# Side-chain changes in a minibinder against an Actinomycetes plasmid stabilization protein

Target, a plasmid stabilization protein from Actinomycetes: MSYSVLFRHNAERDAERAQDWYSLHAPEQVDRFTDDLAATITSIRQSPYAFRVLRRDARRAALRIFPYLVWYRIHDELQVIEVLAVVHQRQEHERLQSHLD

Starting minibinder: MSKVERLVEEIEEAVANKDAKKGKKKMYELLAALKEMYKEGKHPKAAKFFIENLEEFLADVEAEGSDEAILKAASGGQAPALLKKIKEVAAQ

Folding the sequences together gives this model.
């Protein structure tokens, strides 16, 4: 009895853009970023309520190593964690105003 | 089997047969059926989640425009998992 994780289409694109950036500018970091993101998703899935609601019904978890944030929503009825965005810390405020509204 | 379930299966079949045109057409029909499900109050939070995700997917598909891009997007990433979840909810 665990939550499944579904990335919103735009969040999937967010993750791909971050991976592409590291592939171009710091290729040895791509696997580390991918692992940090995967570990963060696993942490959310294991303890979905550990992070507070920060905007409407959305919650935020930070990657451990990389300066990225995962925004997510819990759908209890579906047993789904919806990943809403994967954003760089520097771009969070501007991006989420347009995506979470 | 519900209308939503049938439409998901038709999309999956169209993708398997590399029929991008039929797949896209059935995705729009699925979107309309999900909106009916929401309007009727059947699993409204789930329906809203599915509608938003499918609308984002279709907007990206329209921007790319090619049959190859549609088939690639529909067969990879999160699209198969989304379709599976839609079918599961519609069967309840």
């Amino acid at each position: 009895m665990s939550y499944s994780v579904l990335f919103r289409h735009n969040a999937e694109r967010d993750a791909e853009r971050a991976q592409d950036w590291y592939s171009l500018h710091a290729p040895e970091q791509v696997d580390r970023f991918t692992d940090d993101l995967a570990a963060t998703i696993t942490s959310i899935r294991q303890s979905p309520y550990a992070f507070r609601v920060l905007r409407r019904d959305a919650r935020r978890a930070a990657l451990r190593i990389f300066p990225y944030l995962v925004w997510y929503r819990i759908h209890d009825e579906l047993q789904v964690i919806e990943v809403l965005a994967v954003v760089h810390q520097r771009q969070e405020h501007e991006r989420l105003q347009s995506h979470l509204d | 089997m519900s209308k939503v379930e049938r439409l998901v299966e038709e999309i999956e079949e169209a993708v398997a047969n590399k029929d991008a045109k039929k797949g896209k057409k059935k995705m729009y029909e699925l979107l309309a059926a999900l909106k009916e499900m929401y309007k009727e109050g059947k699993h409204p939070k789930a329906a809203k989640f599915f509608i938003e995700n499918l609308e984002e997917f279709l907007a990206d598909v329209e921007a790319e425009g090619s049959d190859e891009a549609i088939l690639k997007a529909a067969s990879g990433g999160q699209a198969p998992a989304l379709l599976k979840k839609i079918k599961e909810v519609a069967a309840q």

All structures and binding effects described here are model predictions, and experiments might show otherwise.

## Helices 5 and 3 against the target's strands

V89P, in binder helix 5, is strongly disfavored by the calculation relative to the parent sequence (the best design so far, here the starting one). V89 only grazes target L78, yet the variant has no reliable bound pose. Proline lacks a backbone NH and may disturb the helix.

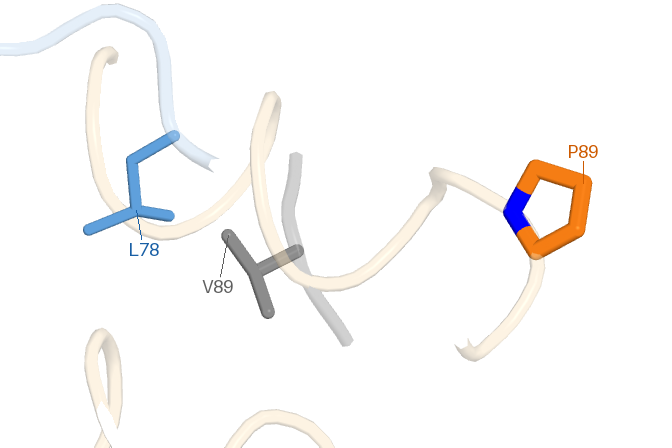
V89P near target L78, with the variant laid onto the parent's pose; in close-ups the old side chain is gray, the new one orange and target residues blue. These views use one predicted model apiece and draw its polar contacts as dashes; the description keeps to bonds found in a majority of the models.

F49R, in helix 3, produces a large predicted loss. F49 rests on target L6, H75 and E82, whereas the arginine variant cannot be placed with confidence. This patch of strands probably suits a nonpolar side chain better than a long, charged one.

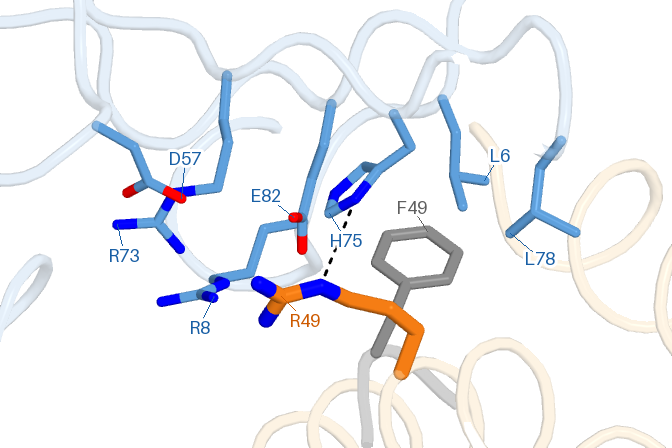
F49R with target L6, R73, H75 and E82.

## The region around target R8 and H9

With E56R, in helix 3, predicted binding is essentially unchanged. The glutamate forms a salt bridge with target R8 and hydrogen-bonds to the backbone of target N10. Arginine instead brings like charge near R8, but pairs with target E82 and bonds to the backbone of target D101, which may compensate. The parent sequence is kept.

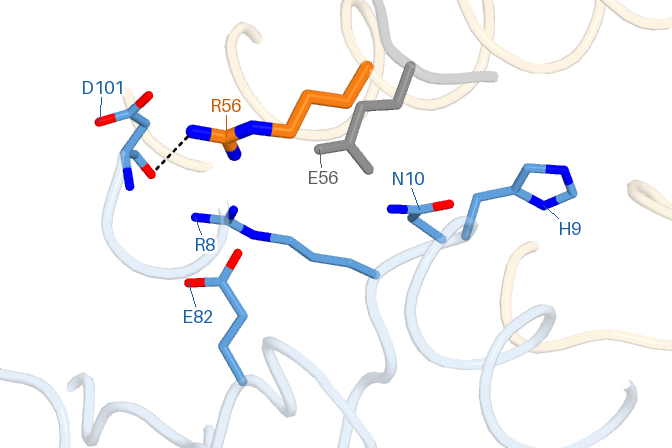
E56R with target R8, N10, E82 and D101.

E56P/F57I ranks level with the parent sequence and is not adopted. P56 lies against target H9, giving up the glutamate's bonds to target R8 and N10, and I57 loses the phenylalanine's faint touch on H9. Binder E52 also loses its salt bridge with R8. The contacts do not explain why this costs so little.

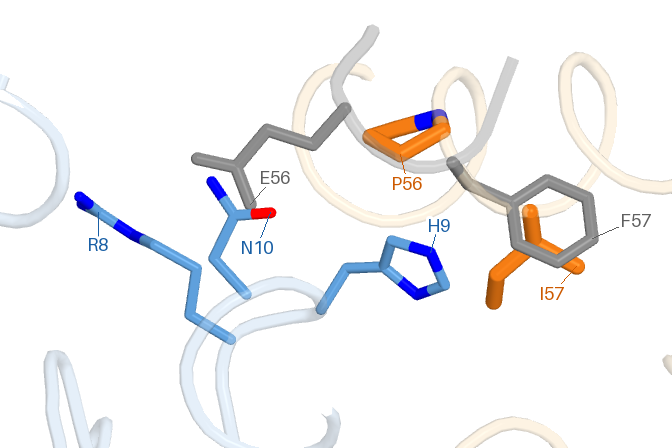
E56P/F57I with target R8, H9 and N10.

The calculation disfavors E52W/N53W. Both original helix 3 residues lie against target R8, with E52 forming a salt bridge, and the variant yields no dependable pose. Two bulky rings may crowd this polar site, though their effects cannot be separated.

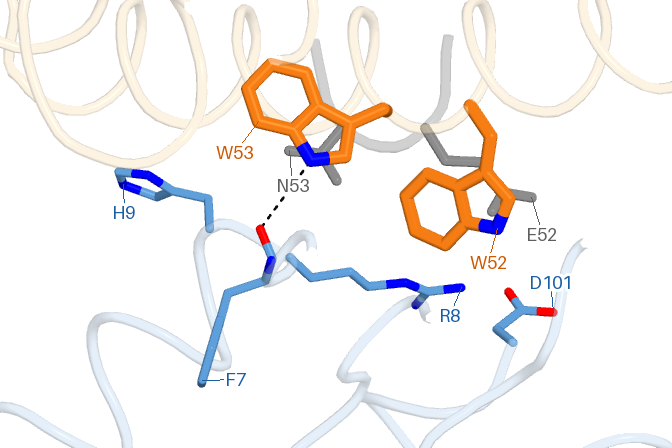
E52W/N53W with target F7, R8 and H9.

## Helix 5 and its preceding loop

G77P/Q78F brings neither predicted gain nor loss. In the loop, P77 packs against target E12, which glycine scarcely reaches. At helix 5 position 78, phenylalanine trades the glutamine's hydrogen bonds with target F7 and E12 for packing along target L6 through H9. The broader contact may offset the lost bonds, and neither change is kept.

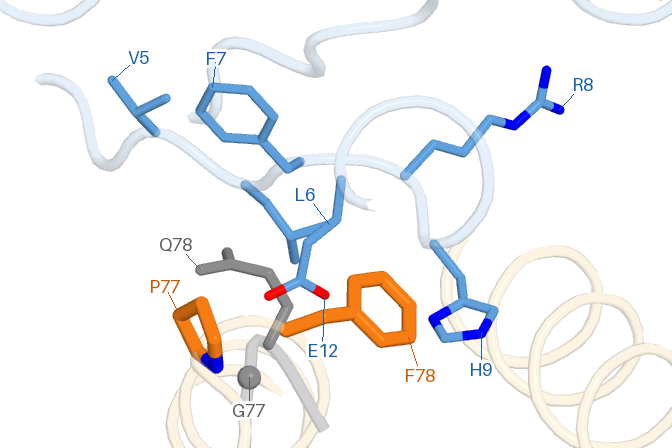
G77P/Q78F with target L6, F7, R8, H9 and E12.

A81W leaves the ranking about where it was. Alanine hardly meets target L6, while tryptophan covers target S4, L6 and V80, but binder E56 loses its hold on target N10. There appears to be room for a large ring without net benefit, so A81 stays.

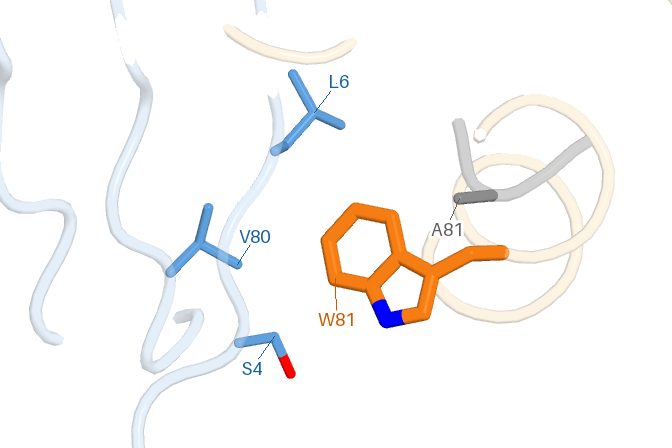
A81W with target S4, L6 and V80.

For K85P, predicted binding is again about the same. Both lysine and proline pack against target V80, suggesting that this contact does not need a charge. Why the helix tolerates proline here but not at position 89 is unclear from the contacts. K85 is retained.

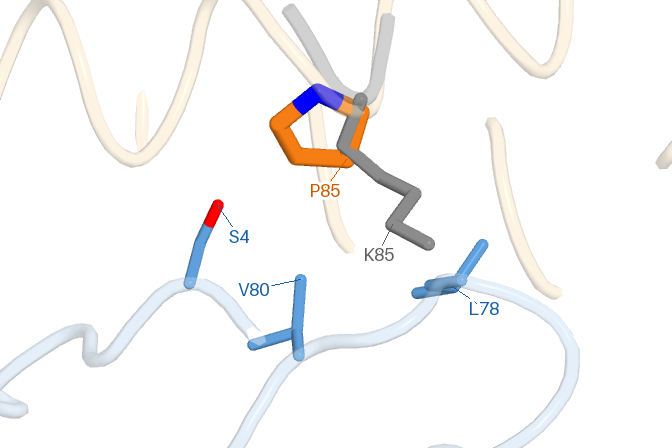
K85P with target S4, L78 and V80, with the parent binder laid onto the variant's pose.

## Helix 3 beside target H75

F49Y ranks alongside the parent sequence and is not taken up. Tyrosine meets the same target residues as phenylalanine, L6, H75 and E82, and its hydroxyl adds no hydrogen bond to the target.

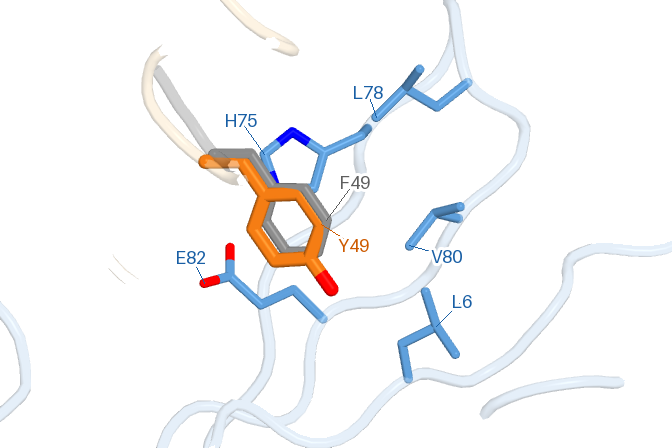
F49Y with target L6, H75 and E82.

F49L is favored by the calculation and enters the parent sequence. Leucine keeps the packing on target H75 and E82 but leaves target L6. Binder K45 gains a salt bridge with target E77 and binder N53 a hydrogen bond to target E82, while binder Q78 loses its bond to target F7. A smaller nonpolar side chain may let helix 3 settle more comfortably.

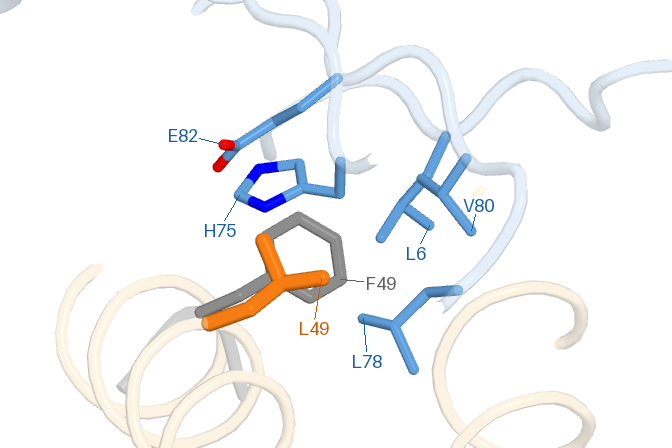
F49L with target L6, H75 and E82.

## Along helix 3, between target H9 and L78

F57H ranks lower than the new parent sequence. Either ring packs on target H9, but the recently gained links from binder K45 and N53 disappear. The more polar histidine may support the helix's position less well, although the local contact offers no clear explanation.

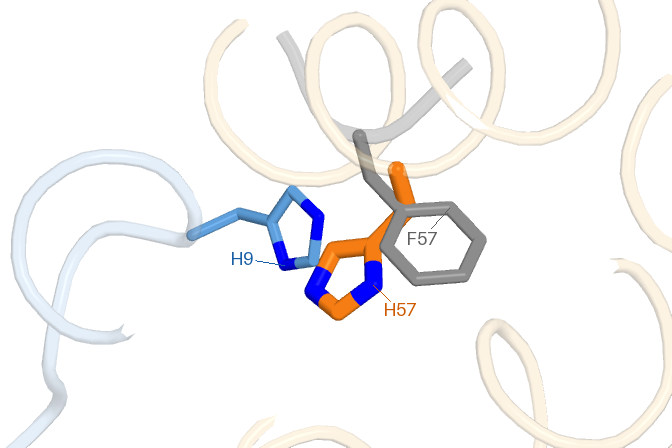
F57H with target H9.

Predicted binding is reduced by E56Y/E64M. In this parent sequence, E56 packs on target R8 and hydrogen-bonds with target H9 and N10, while E64 forms a salt bridge with target R13. Y56 only brushes H9, and M64 has no lasting target contact. The lost polar links could be responsible, but earlier replacements of E56 were tolerated, and neither change is isolated.

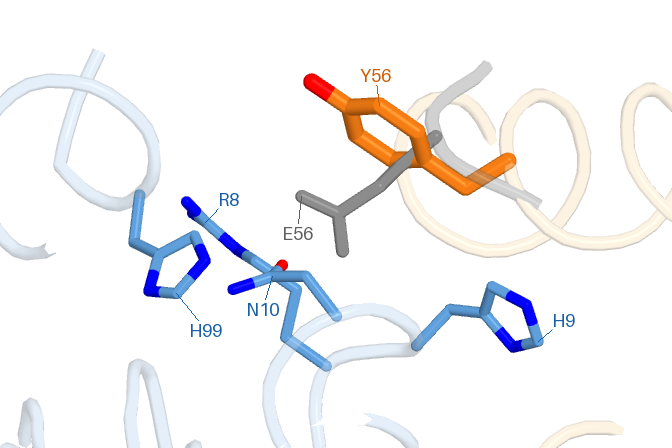
E56Y, from E56Y/E64M, with target R8, H9 and N10.

L49H/Q78S gives a predicted loss. H49 hydrogen-bonds to target E82 but no longer rests on target H75. Likewise, S78 bonds to target E12 but gives up the glutamine's packing on target F7 and E12. The added hydrogen bonds apparently do not repay the lost packing, and either change could be at fault.

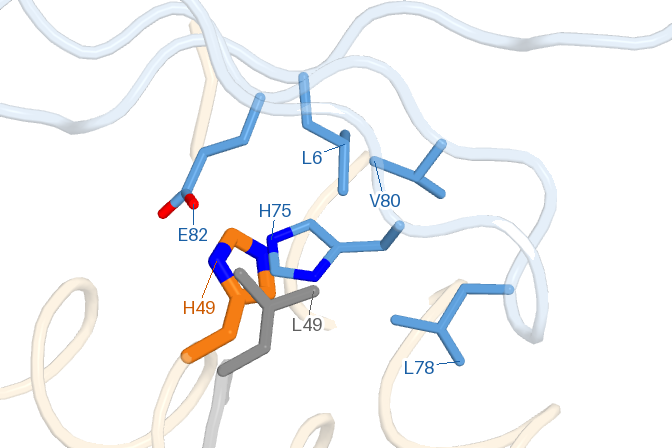
L49H, from L49H/Q78S, with target H75 and E82.

A46E ranks far lower. The alanine sits against target L78, and with glutamate no convincing complex is modelled. A larger, charged group is probably hard to accommodate against this leucine, especially with the acidic target E77 next door.

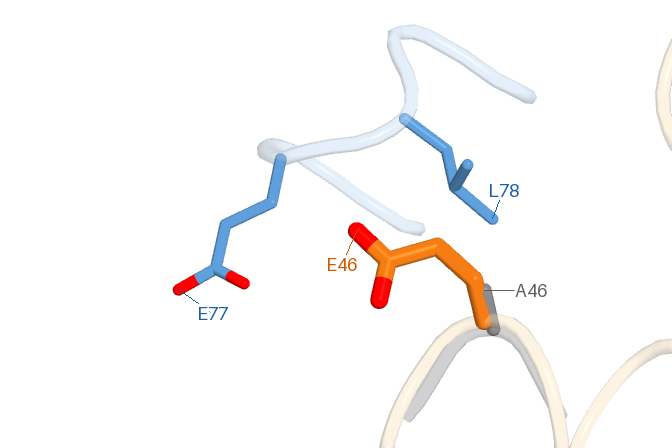
A46E with target E77 and L78.

## The strand edge at target F7 and the H75 patch

A16K/L82Y yields a large predicted gain, and both changes join the parent sequence. Position 16, in helix 1, has no steady target contact before or after. In helix 5, L82 packs on target L6, whereas Y82 covers L6 and F7 and hydrogen-bonds to the F7 backbone. Binder Q78 also regains its bond to that backbone. Tyrosine's combination of ring and hydroxyl is the likelier cause, but no variant tests it alone.

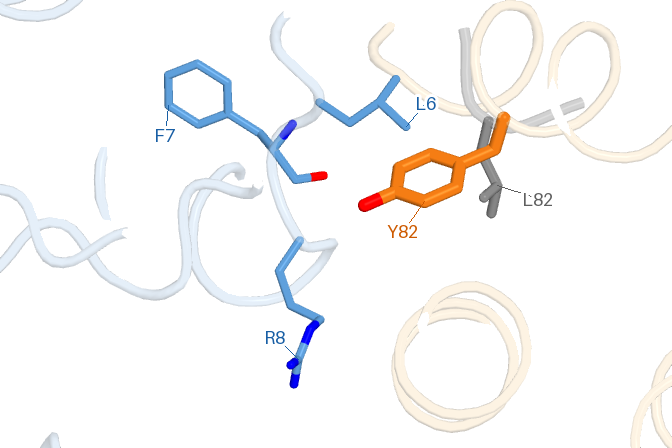
L82Y, from A16K/L82Y, with target L6, F7 and R8.

F57M/Q78K is disfavored against this parent sequence. M57 still packs on target H9. K78 keeps the packing on target F7 and E12 and the main-chain bond to E12, but lacks the glutamine's hydrogen bond to the F7 backbone. That may matter, though a contribution from methionine cannot be excluded.

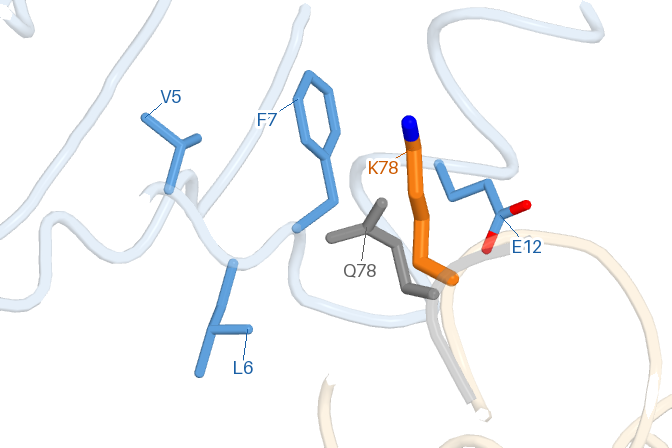
Q78K, from F57M/Q78K, with target F7 and E12.

With Q78Y, predicted binding is sharply reduced. Tyrosine preserves the contacts with target E12 and the packing on target F7, but neither it nor binder Y82 now bonds to the F7 backbone. Phenylalanine was tolerated here, alongside G77P, when binder position 82 was leucine, so the new ring may be interfering with Y82.

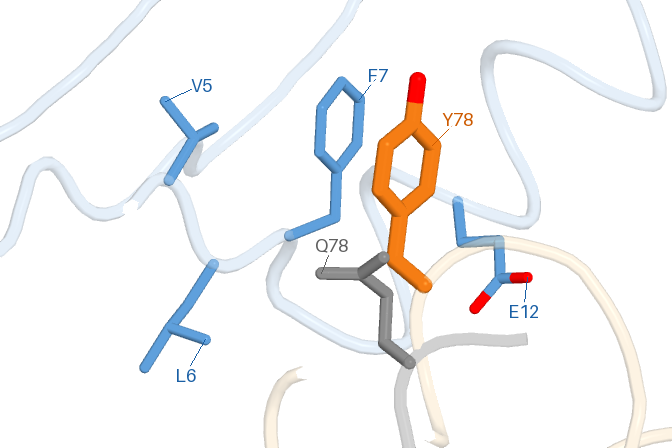
Q78Y with target F7 and E12.

L49R causes a large predicted loss. Leucine packs on target H75 and E82; arginine keeps H75 and reaches target D57 for a salt bridge, but lies against the like-charged target R73. Binder Y82 also shifts its hydrogen bond from the target F7 backbone to target E82. As with F49R, a long cation seems poorly suited to this site.

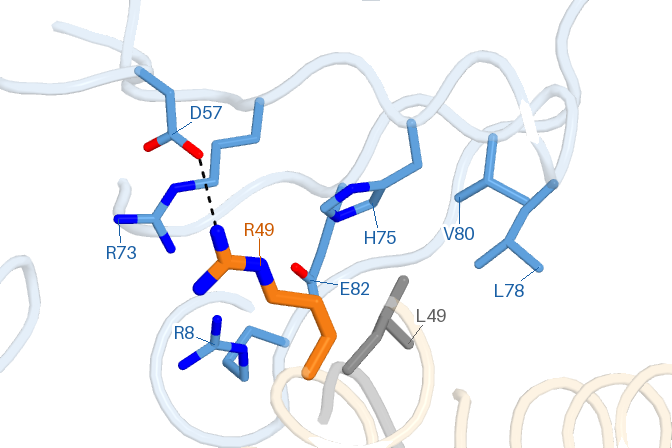
L49R with target D57, R73, H75 and E82.

## What the predictions favor at this target

The best design carries A16K/F49L/L82Y, ranks far above the starting design and has a confidently predicted interface.

Its sequence: MSKVERLVEEIEEAVKNKDAKKGKKKMYELLAALKEMYKEGKHPKAAKLFIENLEEFLADVEAEGSDEAILKAASGGQAPAYLKKIKEVAAQ

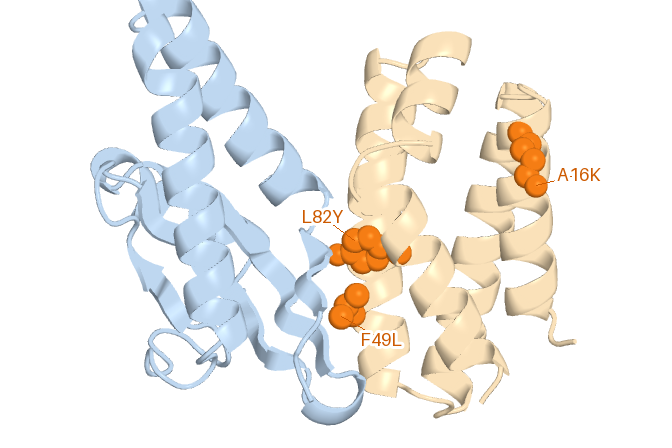
The whole final complex, with the target pale blue, the binder pale orange and side chains that differ from the start as orange spheres.

The predictions favor a binder that engages the target with helices 3 and 5. On helix 3, they prefer a small residue at position 46 against target L78 and a medium nonpolar one, leucine, at position 49 against target H75 and E82. Further along, binder E52, N53, E56 and D60 supply acidic and polar partners for target R8, H9, N10 and R13, while binder F57 rests on H9. Of these, position 56 tolerated replacement in the starting design.

On helix 5, the favored arrangement is Q78 with Y82, both packing on target F7 and hydrogen-bonding to its backbone. Extra bulk at binder position 81 brings no predicted benefit.

The calculations argue against glutamate at binder position 46, arginine at 49, paired tryptophans at 52 and 53, histidine at 57, proline at 89, and tyrosine at 78 beside Y82. A new salt bridge or hydrogen bond is not enough for a predicted gain when it displaces well-fitted contacts.